User: My minibinder, 93 residues long, covers a helix, a neighbouring strand and nearby loops on a putative pterin-4-alpha-carbinolamine dehydratase from Pseudomonadota.

Target: MEQLASQQCVHNDDSKKPLEDETRDSLLKEQLPEWNYDADKGEVSRKFKFKNYYHTMAFVNAVAWIANKQAHHPDLEVSYGHCLVRYTTHDAGNSLCLNDLICAAHIDTLEDNGNFGPNFQD

Starting binder: RRRRPPGDDDPQDAGVVVRVTNLDSGEVLEMGVRNFFRYARELADAGLPDTRLYATFVDESRPDAPPVSHVVTAGNVVPDPDNPDDYSLRLRI

Modelled complex:
């Protein structure tokens, strides 16, 4: 299975190894095209936009659920109508590891369903 | 119970009310989202950055939706680097 969103984070010595450049770039291009990679920080980020702060905070709660389930946690910058999600692996010297991309892919499924938070309607 | 202050009807806040409990003082307030961020920033600037605020957000345009609640530490509300008149909440979750 190559789908990142079907994978689960693993927490062992291998999970702290930075992704090789070719593998990283291929996964980002093929599965995470909306995420921005910052090579200097070793992180991926995506800004999600919402109708108002209620929807923004409902999204934040959904991300918290994923982070707890995967035991791998992002940094967020939350504004009124958008949330910037940033992932890096601090124990790998702030490098991009597979768990970062797995979590990014899980977070993308929240948007793909078009719904998060209770009673969301278009 | 407090009503929303006048002038708290910023379009980006439209229909969202925040009920805030200051967990250090016990004070309970209601305000719009932008005023909530200002309130938190003012606490931090006054030397109280570790103040914990239990904030409950209600979208009044969606009366069926359950409230969303969050604990916000005042010092984590910082100026928005992309909009100098606004604030961002920095979280590690």
């Amino acid at each position: 299975m190559e789908q990142l969103a079907s994978q689960q984070c693993v927490h062992n010595d291998d999970s702290k190894k930075p992704l090789e450049d070719e593998t990283r770039d291929s996964l980002l291009k093929e599965q995470l095209p909306e995420w921005n990679y910052d090579a200097d920080k070793g992180e991926v980020s995506r800004k999600f936009k919402f109708k108002n702060y209620y929807h923004t905070m409902a999204f934040v709660n959904a991300v918290a659920w994923i982070a707890n389930k995967q035991a791998h946690h992002p940094d967020l910058e939350v504004s009124y109508g958008h949330c910037l999600v940033r992932y890096t692996t601090h124990d790998a010297g702030n490098s991009l590891c597979l768990n970062d991309l797995i979590c990014a892919a899980h977070i993308d499924t929240l948007e793909d369903n078009g719904n998060f938070g209770p009673n969301f309607q278009d | 119970r407090r009503r929303r202050p006048p002038g708290d009807d910023d379009p980006q806040d439209a229909g969202v009310v925040v009920r805030v409990t200051n967990l250090d003082s016990g004070e309970v307030l209601e305000m719009g989202v932008r005023n909530f961020f200002r309130y938190a920033r003012e606490l931090a600037d006054a030397g109280l950055p570790d103040t914990r605020l239990y904030a409950t957000f209600v979208d009044e345009s969606r009366p069926d939706a359950p409230p969303v609640s969050h604990v916000v530490t005042a010092g984590n509300v910082v100026p928005d680097p992309d909009n100098p008149d606004d604030y961002s909440l920095r979280l590690r979750i």

How does it sit there?

Model: Binder side chains gather around the target's helical Tyr53, Tyr54 and Met57 and its loop residue Tyr80, while the binder's last strand pairs with the backbone of target Leu76 and Val78. All structures and outcomes here are computed, with nothing measured in a lab.

User: Is the variant with Tyr87 to Phe and Ile93 to Val a poorer binder than the start?

Model: No, it is predicted to bind far better, and becomes the running best. The smaller Val93 keeps isoleucine's contacts with target Val63, Ala64, Pro74 and Leu76, while Phe87, lacking the hydroxyl, still only skims the surface. These contacts hardly explain the gain, and neither mutation can be credited alone.

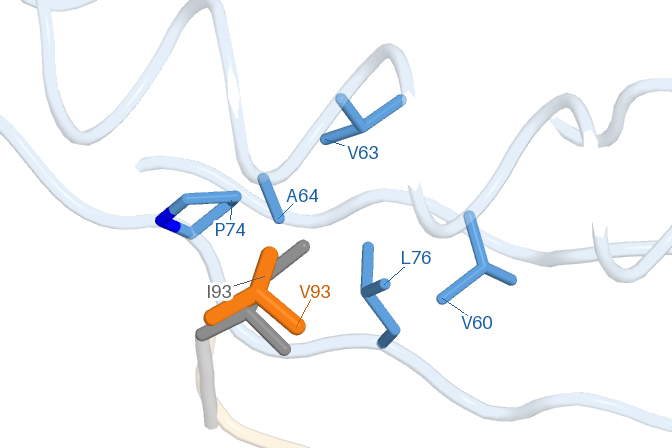
Ile93 to Val by target Val63, Ala64, Pro74 and Leu76, with the old side chain gray, the new orange and target residues blue. Throughout, dashed lines are the polar contacts of just the one model drawn; the text follows the consensus of the predictions, so the two can differ.

User: Tell me whether Ser88 to Val with Leu89 to Pro leaves binding better or worse than the running best.

Model: Far worse, in the prediction. Val88 reaches target Tyr80 and Pro89 meets target Tyr53, but the backbone hydrogen bond from position 89 to target Val78 disappears and the binder shifts. Proline has no amide hydrogen, which probably disrupts the strand pairing.

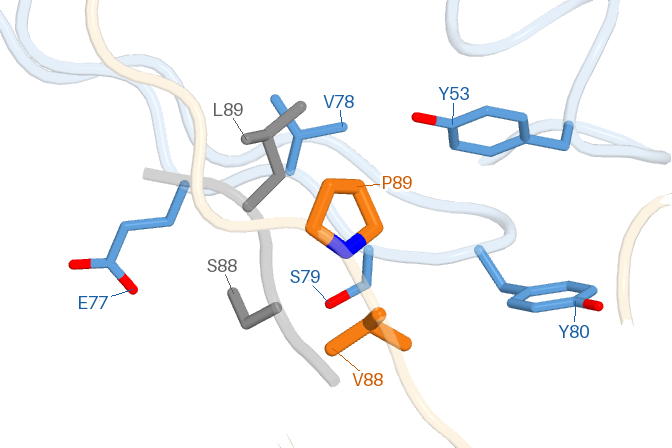
Leu89 to Pro and Ser88 to Val, with target Tyr53, Val78 and Tyr80.

User: Would it bind better or worse after Phe37 to Ile and Pro66 to Met?

Model: Much worse, as modelled. Position 37 trades target Tyr53 for Tyr80, and Met66 loses proline's backbone hydrogen bond to target Tyr54 and its contact with target Pro118. Losing either the aromatic ring or the loop's stiffness could be responsible.

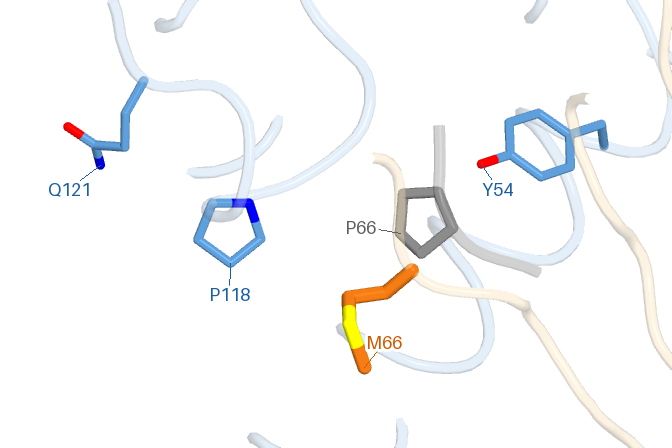
Pro66 to Met, with target Tyr54, Pro118 and Gln121.

User: Do Gln12 to Arg and Leu91 to Arg make a poorer binder?

Model: Yes, predicted binding is poorer. Arg12 only brushes target Lys51 and Asn52, where glutamine rests closely. Arg91 keeps the backbone bond to target Leu76, but its charge may suit that hydrophobic neighbourhood badly.

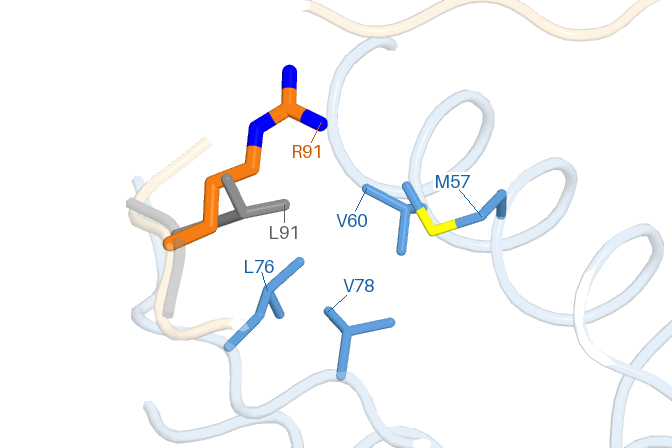
Leu91 to Arg among target Met57, Val60, Leu76 and Val78.

User: Tell me how Phe57 to Leu compares with the running best.

Model: It is expected to bind better, and is carried forward. Leu57 keeps target Tyr53 and Met57 and adds Tyr54, while binder His70 gains packing and a hydrogen bond with target Tyr53. A smaller hydrophobic side chain seems to fit this helix better.

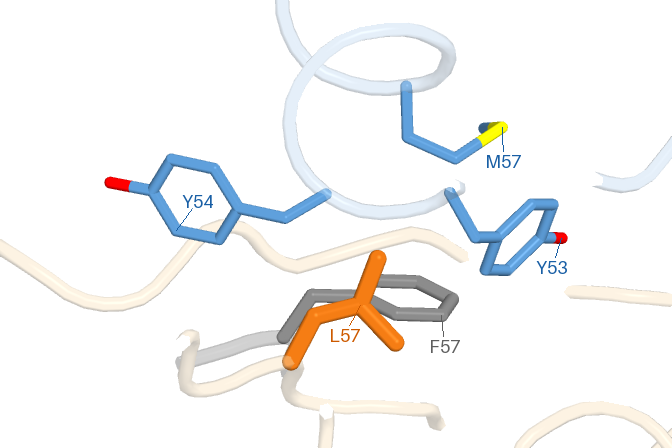
Phe57 to Leu against target Tyr53, Tyr54 and Met57.

User: Would binding be better or worse after Ala65 to Val and Pro66 to Phe?

Model: Worse, by the prediction. Val65 lies closer against target Tyr54 and Phe66 keeps the backbone bond to it, so the contacts don't explain the drop. Proline may help hold this loop's shape.

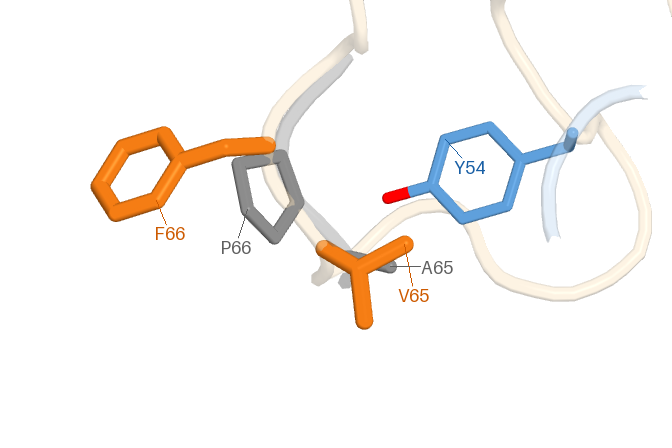
Pro66 to Phe and Ala65 to Val beside target Tyr54.

User: Is the Arg62 to Lys variant a poorer binder?

Model: No, it is modelled as equivalent. Arginine leans on target His55, whereas lysine hydrogen-bonds to it. Both are long and positive, so the swap probably changes little. Arg62 stays.

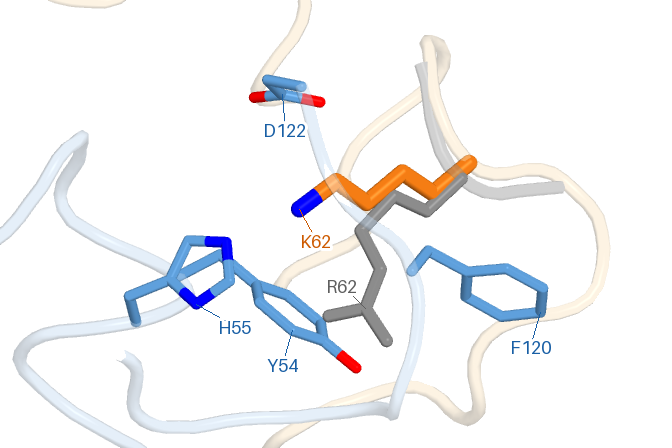
Arg62 to Lys near target Tyr54 and His55.

User: Tell me whether Pro67 to Trp with Leu89 to Asp helps or hurts.

Model: It hurts predicted binding. Trp67, like proline, only grazes target Tyr54, and Asp89 keeps the backbone bond to target Val78. With those contacts unchanged, the cost may lie in a charge beside that valine, or in a looser loop.

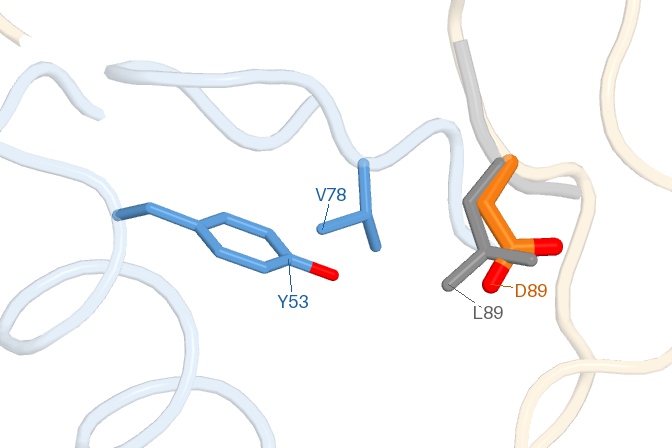
Leu89 to Asp, with target Tyr53 and Val78.

User: Would it bind better or worse after Val33 to Ile and Val93 to Trp?

Model: Far worse, as computed. Ile33 preserves the contacts with target Tyr53 and Tyr80. Trp93, however, loses target Val63 and the backbone hydrogen bonds to target His73 and Pro74, suggesting that its ring is too bulky for valine's place.

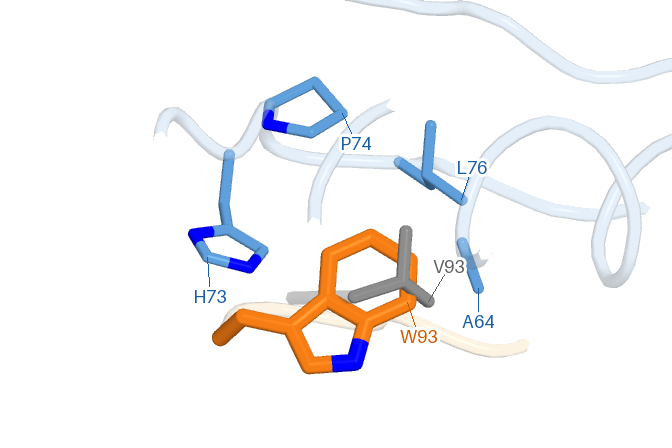
Val93 to Trp, the old binder laid onto the new pose, with target Ala64, His73, Pro74 and Leu76.

User: Do Leu57 to Tyr and Phe87 to Val give a poorer binder?

Model: Yes, a far poorer one is predicted. Tyr57 loses target Tyr54, and binder His70 lets go of target Tyr53, much as with Phe57. Val87 keeps a backbone bond to target Ser79 but loses the one Phe87 now makes to target Tyr80. A ring at 57 probably fits poorly, though both mutations may contribute.

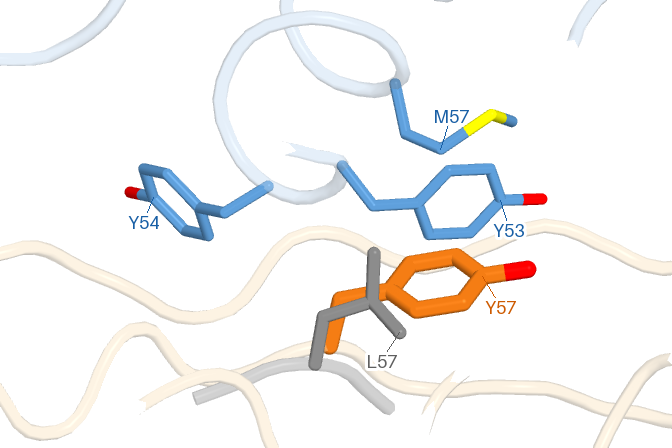
Leu57 to Tyr against target Tyr53, Tyr54 and Met57.

User: Tell me whether Arg34 to Pro with Ser88 to Asn is better or worse.

Model: Neither; predicted binding is about equal, so the running best stands. Pro34 rests against target Tyr80 as arginine does, and Asn88, like serine, hardly reaches the target strand. Neither original side chain seems essential.

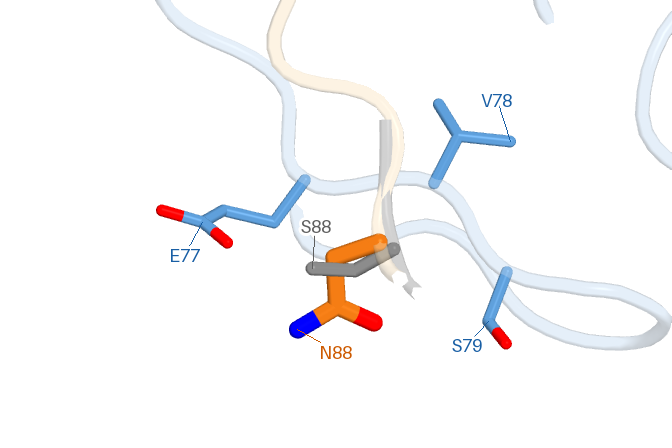
Ser88 to Asn beside target Glu77, Val78 and Ser79.

User: Would binding be better or worse after Ala65 to Glu and Leu89 to Ile?

Model: Neither, it is expected to be similar, and the pair is not kept. Glu65 stays at the fringe of target Tyr54. Ile89 preserves both hydrophobic character and the backbone bond to target Val78, which may be all this position needs.

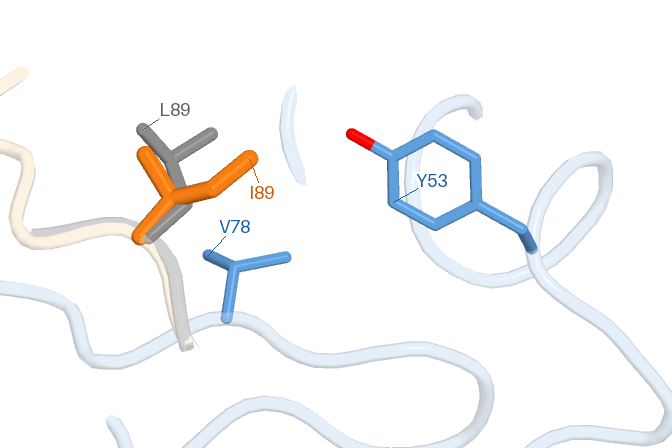
Leu89 to Ile, with target Tyr53 and Val78.

User: Is the variant with His70 to Leu and Arg92 to His a poorer binder?

Model: Yes, poorer as modelled. Leu70 keeps target Met57 but loses its packing and hydrogen bond with target Tyr53. His92 exchanges a hydrogen bond to target His90 for bonds to target Pro74 and Asp75. Either loss could outweigh the new bonds.

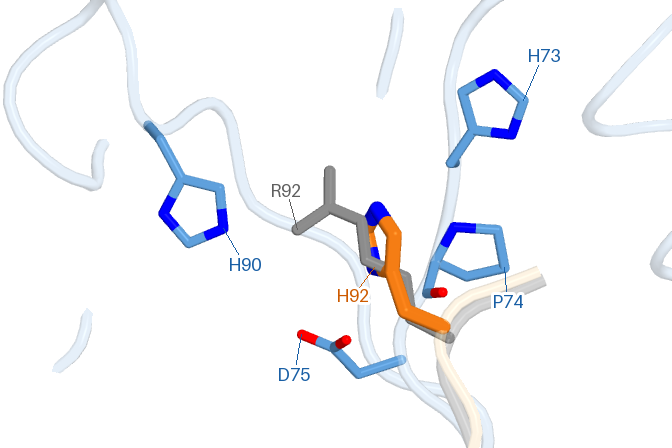
Arg92 to His among target His73, Pro74, Asp75 and His90.

User: Tell me whether Asp13 to Asn with Ser88 to Val leaves binding better or worse.

Model: Better, in the prediction, and both join the running best. Where Asp13 only grazes target Tyr80, Asn13 settles against target Asn52 and Tyr53 and hydrogen-bonds to the backbone of Tyr53 and Tyr80. Its amide can donate hydrogen bonds, which aspartate cannot. Val88 remains peripheral, so Asn13 is the likelier cause, though this round doesn't isolate it.

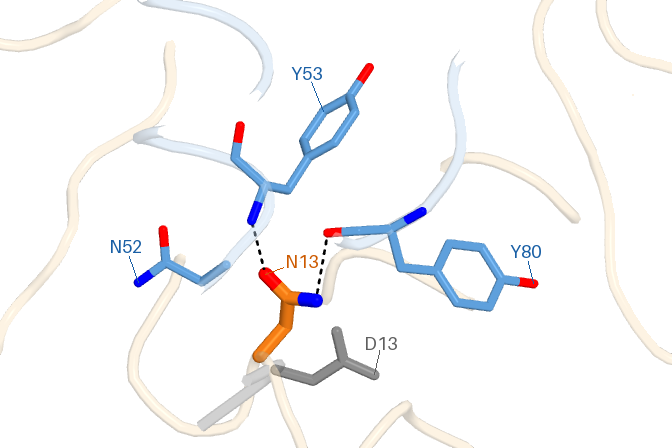
Asp13 to Asn, with target Asn52, Tyr53 and Tyr80.

User: Would it bind better or worse after Gln12 to Arg and Asp59 to Glu?

Model: Neither, computed binding is similar, so the pair is dropped. Arg12 gives up glutamine's hydrogen bonds to the backbone of target Phe50 and Lys51. The longer Glu59 keeps target Asn52 and Tyr54 and adds a bond to His55, perhaps offsetting that loss.

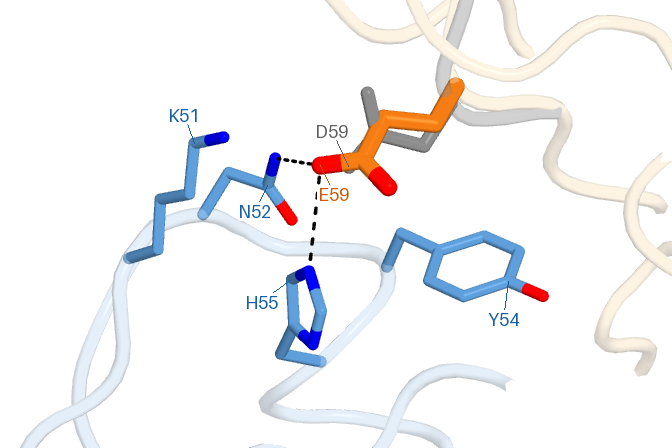
Asp59 to Glu near target Asn52, Tyr54 and His55.

User: Do Val58 to Gln and Leu89 to Ile make a poorer binder?

Model: No, an equivalent one is predicted, and neither is kept. Position 58 remains marginal to target Tyr54, and Ile89 again maintains the pairing with target Val78.

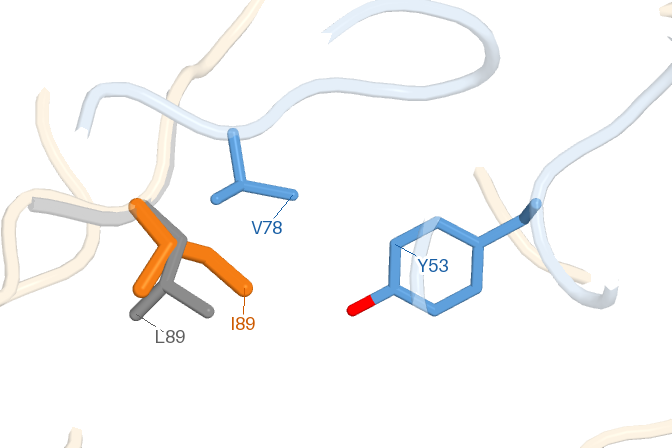
Leu89 to Ile beside target Tyr53 and Val78.

User: Tell me whether Asp86 to Leu helps or hurts.

Model: Neither; modelled binding looks about equal, and Asp86 stays. Leucine loses the hydrogen bond to target Tyr80 but still lies against it, so packing may be enough there.

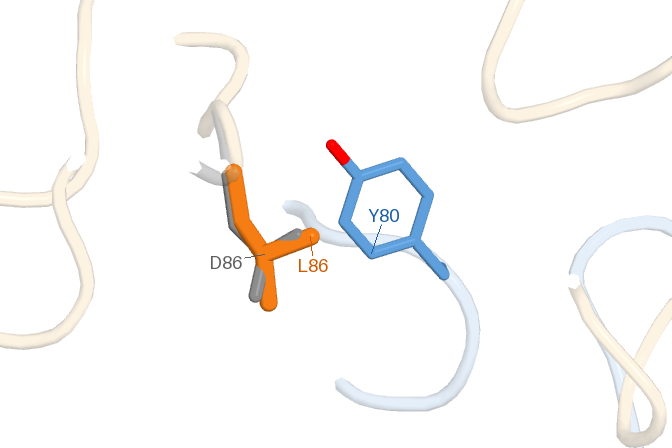
Asp86 to Leu beside target Tyr80.

User: Would binding be better or worse after Arg62 to Glu and His70 to Phe?

Model: Neither, it is predicted to be similar, leaving the running best unchanged. Glu62 replaces a faint contact with target His55 by a salt bridge to target Lys51. Phe70 loses the hydrogen bond to target Tyr53 yet, unlike leucine, stays against both Tyr53 and Met57. The ring may matter more than the bond, unless the salt bridge is compensating.

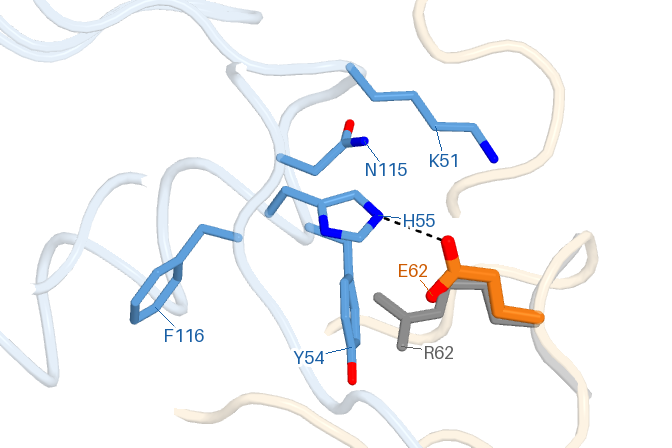
Arg62 to Glu near target Lys51, Tyr54 and His55.

User: Which design ranks best overall?

Model: The one carrying Asp13 to Asn, Phe57 to Leu, Tyr87 to Phe, Ser88 to Val and Ile93 to Val. It is predicted to bind far better than the start, with a confidently modelled interface.

Its sequence: RRRRPPGDDDPQNAGVVVRVTNLDSGEVLEMGVRNFFRYARELADAGLPDTRLYATLVDESRPDAPPVSHVVTAGNVVPDPDNPDDFVLRLRV

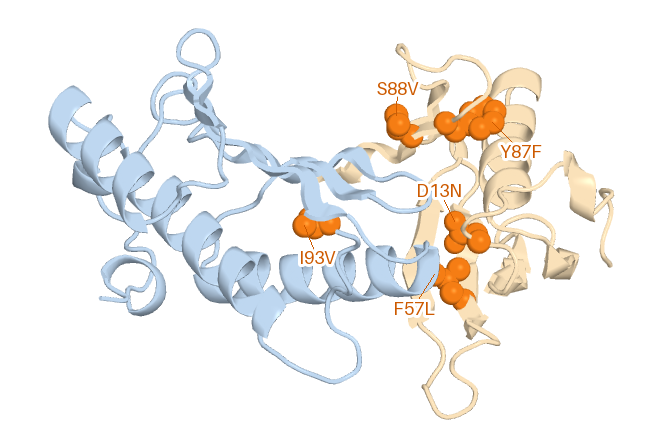
The whole final complex, target pale blue and binder pale orange, with side chains that differ from the start as orange spheres.

User: What does this target want from a binder?

Model: The predictions favor an intact strand, with binder positions 89 and 91 bonded to the backbone of target Val78 and Leu76. That goes with Phe at 87, Leu or Ile at 89, Leu at 91 and a compact Val93 beside target Val63 and Ala64.

Around target Tyr53, Tyr54 and Met57, they favor leucine over an aromatic at binder position 57, a ring at 70, proline at 66 and asparagine at 13. Binder positions 34, 58, 62 and 86 tolerate the substitutions tried.

They disfavor proline or aspartate at 89, arginine at 91 and a bulky ring at 93. Most of these preferences are inferred from paired mutations, and only the gain from Leu57 is isolated.